A nanobody against non-specific lipid-transfer protein-like 1

Our target is non-specific lipid-transfer protein-like 1 from Syrphini, possibly just one domain of it: MNSQVIIEKIMEKMQAVDPAERTIFVIYQFHFTKADGTPSKSFVFDLKDLKIYEGTTDKADGEVTIIDEDFYALVSKKMSLDEYIASGKAKMSGNVSDLKKLVEKYHI

Our starting binder is a 115-residue nanobody: QVQLVESGGGLVQAGGSLRLSCAASGFTFSKYAMAWYRQAPGKEREWVAAIFRDASRKKYADSVKGRFTISRDNAKNTVYLQMNSLKPEDTAVYYCYVLVERDYWGQGTQVTVSA

Predicted starting complex, target first:
Amino acid sequence: MNSQVIIEKIMEKMQAVDPAERTIFVIYQFHFTKADGTPSKSFVFDLKDLKIYEGTTDKADGEVTIIDEDFYALVSKKMSLDEYIASGKAKMSGNVSDLKKLVEKYHI
Amino acid sequence: QVQLVESGGGLVQAGGSLRLSCAASGFTFSKYAMAWYRQAPGKEREWVAAIFRDASRKKYADSVKGRFTISRDNAKNTVYLQMNSLKPEDTAVYYCYVLVERDYWGQGTQVTVSA
Repeated sequence: MNSQVIIEKIMEKMQAVDPAERTIFVIYQFHFTKADGTPSKSFVFDLKDLKIYEGTTDKADGEVTIIDEDFYALVSKKMSLDEYIASGKAKMSGNVSDLKKLVEKYHI
Repeated sequence: QVQLVESGGGLVQAGGSLRLSCAASGFTFSKYAMAWYRQAPGKEREWVAAIFRDASRKKYADSVKGRFTISRDNAKNTVYLQMNSLKPEDTAVYYCYVLVERDYWGQGTQVTVSA
């Protein structure tokens, strides 16, 4: 499953969330790669306005570079975030707890 | 409160060995993967090794494979890093790491490898 399909499924989940149940309000920058490290697409997860769009921003509260298949495994709960981060496979900056909340709240 | 306290650092000559320890408290240690990172002066913090809930599952950065061994003792809530065949480029502050509800880092322990 490629990153675009994964993004569309997450957007559907985000749009279905009860506003009273929202718990995360950050902007997170994702850079997807293939397993061999070849760059793919980048997306901005705007969890303040509940939008995901392709591109980059200078307003991100956190940033992660991640293999697109690994991202799918994380948001579908096939892989635990703590083991993934501990394994050194993701390159990150900013608030890791926000990433954890994102994958738990908006899993598919 | 989650706490991670590293120890075992020091000065050692190239080719020598050191064993680092990280005592953990404030969370259910056995439920989480643990990692070691290091940071040399003027450089970004870099990942070194990880050990998973299943302690037989371990991963290492290419730069330390075959020389470093990570292990854990769930009864003592402690993760270890055995560092053999040390090189000057291994000189760094070594940090223990865990992701619980958020990331937690220890204070670090200095390892200095002289030529």

The site centres on the target's helical residues Leu81, Asp82, Glu83, Ile85, Ala86 and Ser87, with Met92 on a strand and Val96 in a loop. It offers two acids beside a hydrophobic patch. The nanobody's CDR1 and CDR2 loops meet the acids and Ala86, while CDR3 covers the patch. We number the nanobody sequentially, without an antibody scheme.

Every structure and outcome here is a computer prediction, untested by experiment. Each mutant is built on the best design so far, which we call the template. Mutations are always in the binder.

Mutant 1. A50L with E101Y scores far below the template. In CDR2, Ala50 rests against the target's Ala86, while Glu101 in CDR3 only grazes target Ser97 and Lys100. The mutant cannot be placed reliably on the target. Leucine may crowd a close fit between two alanines, but we cannot separate the mutations.

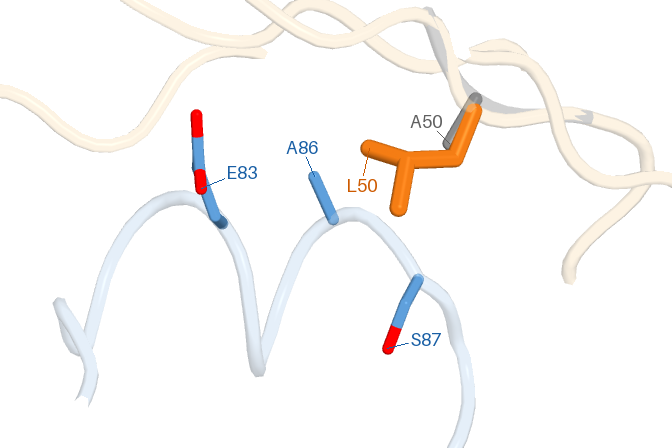
A50L is overlaid on the template's pose near Glu83, Ala86 and Ser87, with the old side chain gray, the new one orange and target residues blue. These views use one predicted model apiece and draw its polar contacts as dashes; a bond that most other predictions lack is treated as absent in the text.

Mutant 2. A50V with Y97W is greatly inferior by the score. The binding mode is again uncertain. Both side chains grow, one facing target Ala86 and the other, in CDR3, facing target Ile85, so either could be short of room.

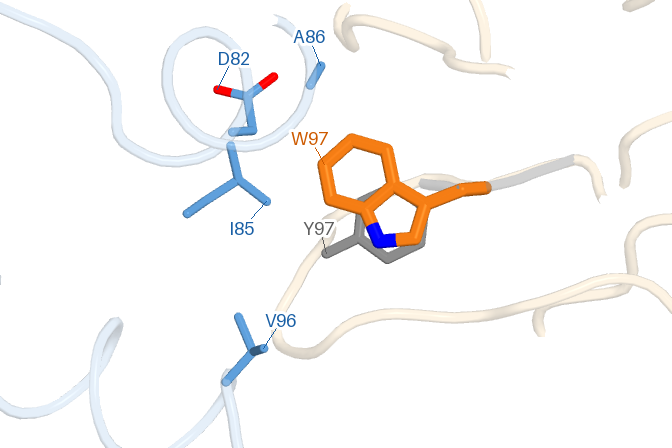
Y97W is overlaid on the template's pose near Asp82, Ile85, Ala86 and Val96.

Mutant 3. A35V with F52R scores far lower, and no dependable complex emerges. Ala35 in CDR1 also touches target Ala86, and Phe52 in CDR2 lies across target Glu83 and Ser87. Added bulk at the first or loss of the ring at the second could be responsible.

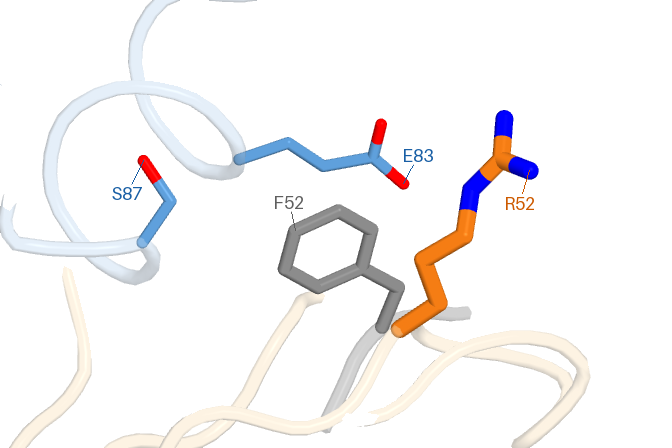
F52R is overlaid on the template's pose near Glu83 and Ser87.

Mutant 4. L99F scores above the template. In CDR3, Leu99 touches the target's Leu81, Asp82, Ile85 and Val96. Phenylalanine keeps the last two and reaches Met92, although binder Asp103 loses Val96. The broad ring probably suits this hydrophobic patch better. We carry L99F forward.

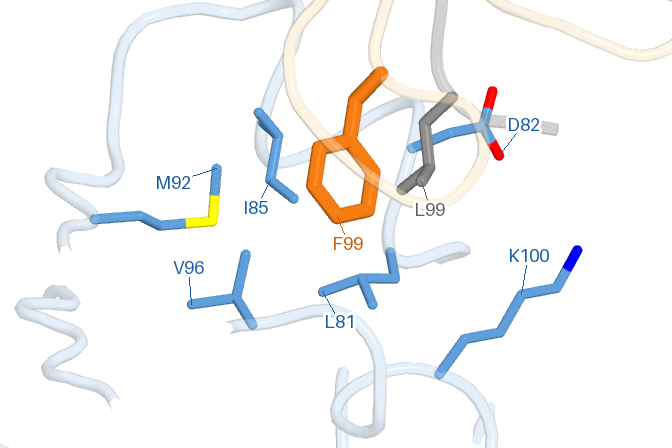
L99F is shown with Leu81, Asp82, Ile85, Met92, Val96 and Lys100.

Mutant 5. Y32M with F99I falls far below the new template. We remove two rings, Tyr32 of CDR1 from target Asp82 and Phe99 from the hydrophobic patch. With no trustworthy pose, we cannot yet say which loss matters.

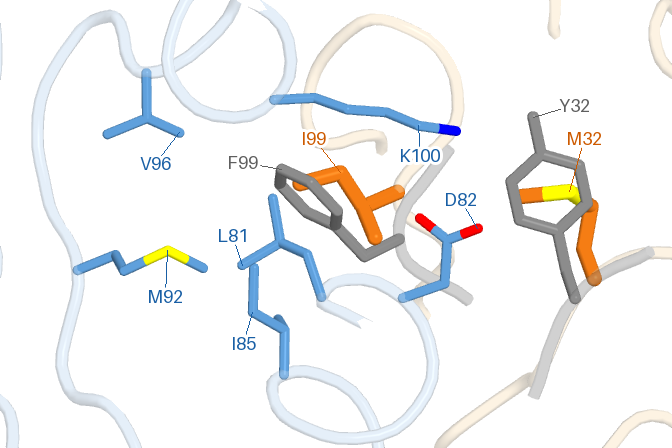
F99I and Y32M are shown with Leu81, Asp82, Ile85, Met92, Val96 and Lys100.

Mutant 6. F52R alone is inferior by the score. Arg52 forms a salt bridge with target Glu83 but gives up the ring's contact with Ser87. Meanwhile binder Arg53 loses its own bridge to Glu83, and binder Lys59 approaches the like-charged target Lys89. The new charge seems merely to compete for an acid that already has partners.

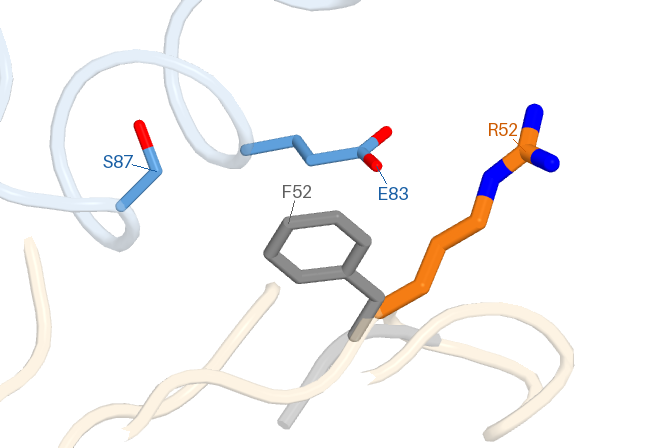
F52R is shown with Glu83 and Ser87.

Mutant 7. For A50L with R53I, the score is far below the template's. Arg53 in CDR2 hydrogen-bonds to target Ser80 and pairs with Asp82 and Glu83, none of which an isoleucine side chain can do. Position 50 also grows against target Ala86, and the complex is left undefined.

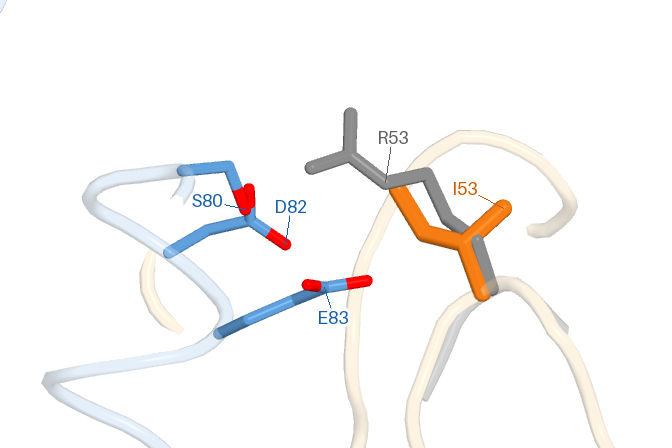
R53I is overlaid on the template's pose near Ser80, Asp82 and Glu83.

Mutant 8. F99I alone scores far lower, with no settled pose, so it could account for mutant 5. Leucine and phenylalanine both serve here, which suggests that hydrophobicity is not enough. Isoleucine branches next to the backbone and may fit poorly against target Ile85 and Val96.

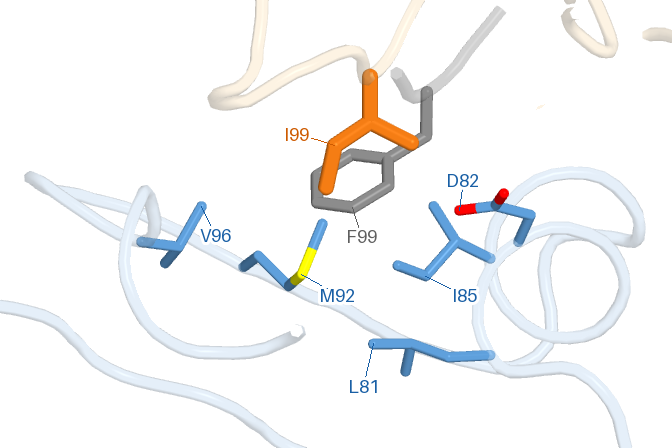
F99I is shown with Leu81, Asp82, Ile85, Met92 and Val96.

Mutant 9. F52I with D103Y is much inferior by the score. A branched chain replaces the flat ring over target Glu83 and Ser87, and a large ring replaces CDR3's Asp103, which just brushes target Met92. The placement is too uncertain to show which change does the harm.

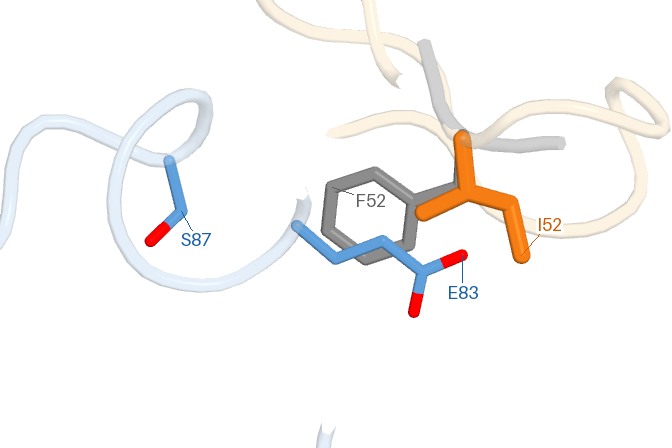
F52I is overlaid on the template's pose near Glu83 and Ser87.

Mutant 10. R57G with Y97H scores below the template. Glycine removes a CDR2 salt bridge to target Glu83 and makes no lasting contact. The smaller, more polar His97 hardly reaches target Ile85, and binder Phe99 loses Val96. Both the charged and the hydrophobic contacts thin out, and either loss may count.

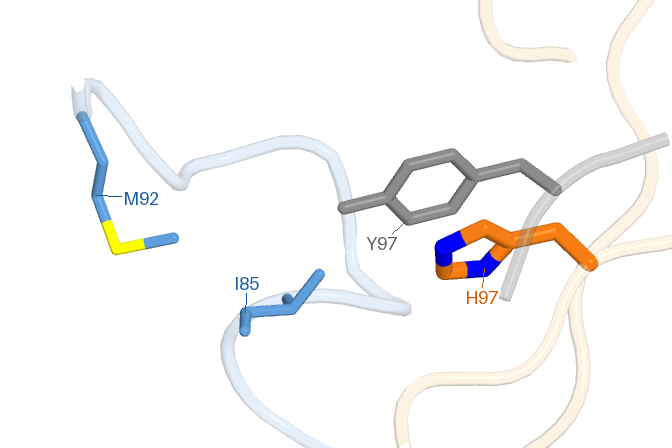
Y97H is shown with Ile85 and Met92.

Mutant 11. F52H with R53Y lands far below the template, without a credible complex. Both neighbours normally contact target Glu83. Making one ring smaller and more polar while removing the adjacent positive charge may leave that acid poorly matched.

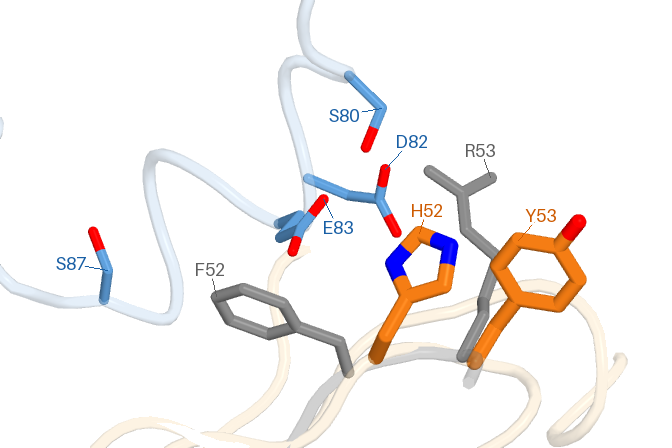
R53Y and F52H are shown with Ser80, Asp82, Glu83 and Ser87.

Mutant 12. F99K is far inferior by the score, and its position on the target is unresolved. Lysine would bring a charge to the target's Ile85, Met92 and Val96. Burying it among those nonpolar side chains is probably costly.

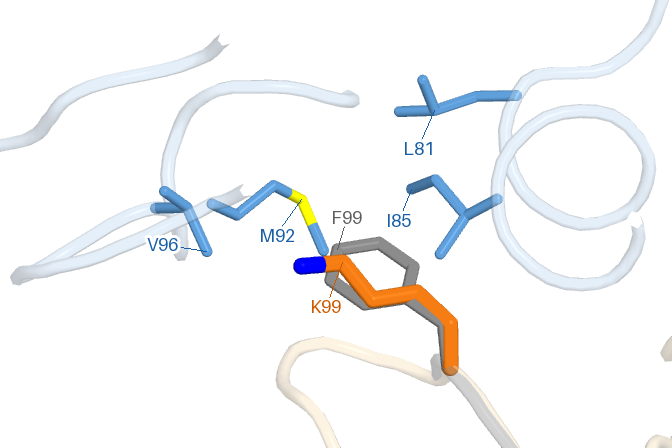
F99K is overlaid on the template's pose near Leu81, Ile85, Met92 and Val96.

Mutant 13. F52E with Y97P scores far beneath the template. We have no reliable pose, but chemistry makes both suspect. Glu52 could repel target Glu83, while proline removes the ring from target Ile85 and may distort the backbone at the base of CDR3.

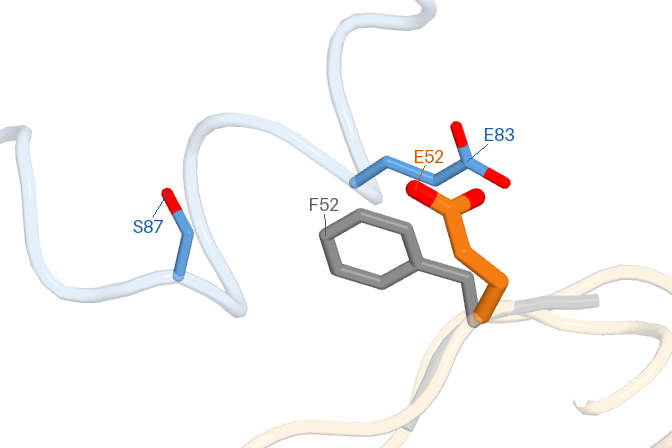
F52E is overlaid on the template's pose near Glu83 and Ser87.

Mutant 14. R53Y alone scores lower. Tyrosine only skims target Ser80 and Glu83, without arginine's hydrogen bond or salt bridges. Binder Tyr32 also loses its contact with target Asp82, and Ala33 its backbone hydrogen bond there, so Arg53 may help seat CDR1. The drop is milder than in mutant 11, suggesting that F52H adds harm there.

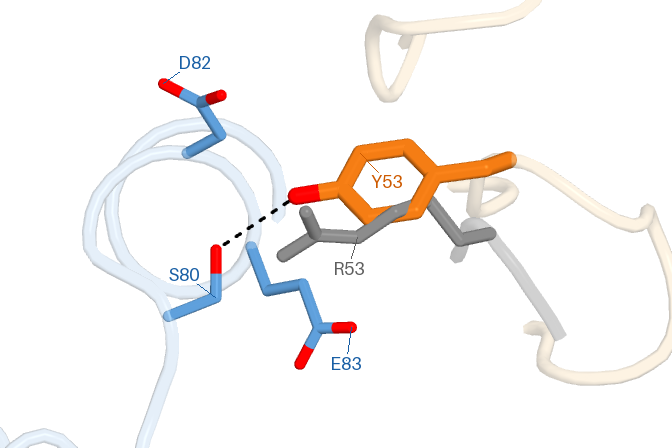
R53Y is shown with Ser80, Asp82 and Glu83.

Mutant 15. Y32M with A33L is far inferior by the score, with no convincing pose. Both CDR1 positions meet target Asp82, and Ala33 also touches Glu83. Its backbone must come close to hydrogen-bond with Asp82, which leucine might prevent, though Y32M may contribute too.

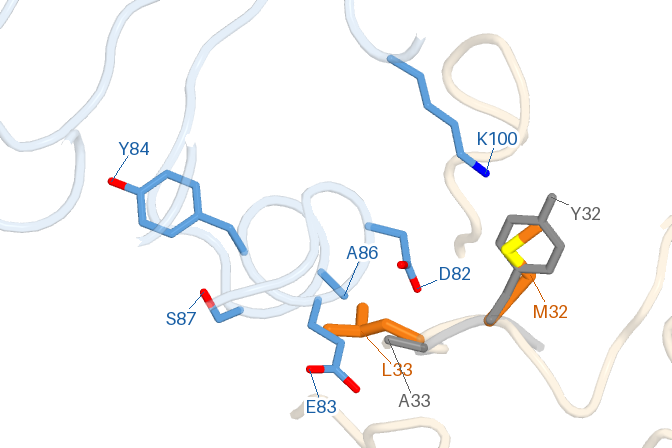
A33L and Y32M are overlaid on the template's pose near Asp82, Glu83, Ala86 and Ser87.

Mutant 16. K31D with Y97F is superior by the score. Position 31 in CDR1 stays at the fringe of target Asp82, and Phe97 keeps the contact with Ile85. Dropping the hydroxyl may suit that nonpolar neighbour. Yet binder Arg53 loses its bonds to Ser80 and Asp82, and Phe99 loses Val96, so the contacts do not explain the gain. Both mutations enter the template.

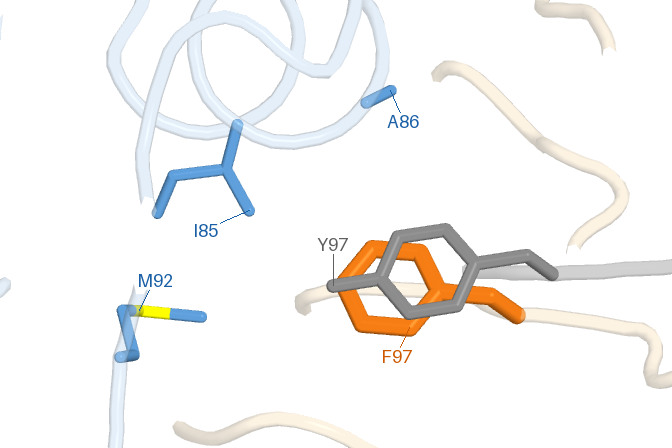
Y97F is shown with Ile85, Ala86 and Met92.

Mutant 17. E101Y scores below this template. Glutamate and tyrosine alike make only glancing contact with target Val96 and Ser97. The ring gains nothing at this CDR3 edge, and the contacts give no clear reason for the decline.

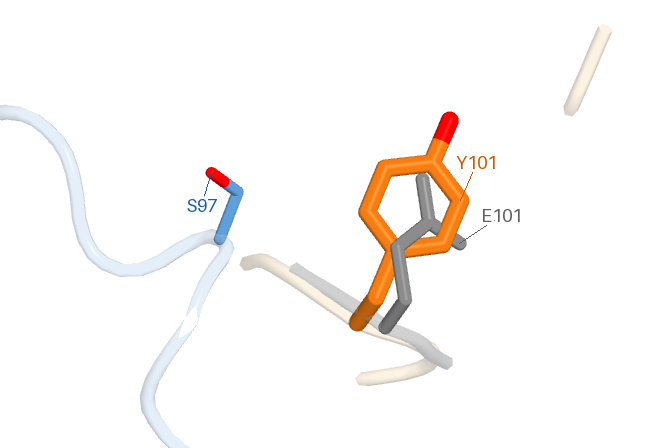
E101Y is shown with Ser97.

Mutant 18. Y32I with R102T scores above the template. Ile32 still rests against target Asp82, so a ring is not required there. In CDR3, Thr102 stays as marginal to target Val96 and Ser97 as arginine is. The contacts neither explain the gain nor single out a mutation, and we keep both.

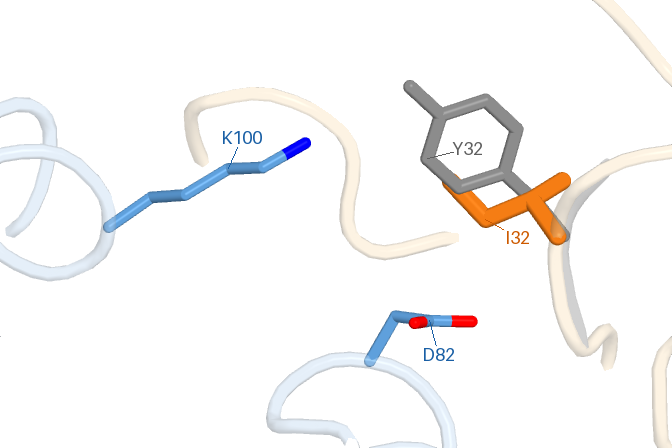
Y32I is shown with Asp82 and Lys100.

Mutant 18 is our best design overall. With K31D, Y32I, Y97F, L99F and R102T, it scores far above the start and has a confidently predicted interface.

Its sequence is: QVQLVESGGGLVQAGGSLRLSCAASGFTFSDIAMAWYRQAPGKEREWVAAIFRDASRKKYADSVKGRFTISRDNAKNTVYLQMNSLKPEDTAVYYCFVFVETDYWGQGTQVTVSA

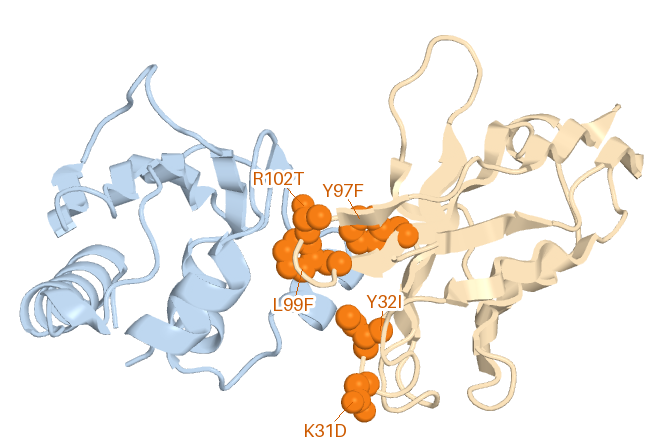
The final complex has the target in pale blue, the binder in pale orange and the changed side chains as orange spheres.

So what does this target want? The predictions favor aromatic hydrophobic side chains in CDR3, with Phe97 against target Ile85 and Phe99 against Leu81, Ile85 and Met92, where binder Asp103 also rests. L99F is the only gain traced to a single mutation, and isoleucine or lysine at that position is best avoided.

At the target's acids, they favor keeping Ala33 with its backbone hydrogen bond to Asp82, Ile32 alongside, and Phe52 and Arg57 on Glu83. Arginine fares worse than phenylalanine at 52. At 53 it beats tyrosine, although Arg53 is not among the final design's firm contacts.

Around target Ala86, the favored designs retain Ala35, Ala50 and framework Trp47, which hydrogen-bonds to that residue's backbone and covers Ser87 and Gly88. Every mutant that enlarges binder position 33, 35 or 50 scores far lower, though always alongside a second mutation. The cautious reading of the predictions is to keep those three small and leave the hydrophobic patch to the two phenylalanines.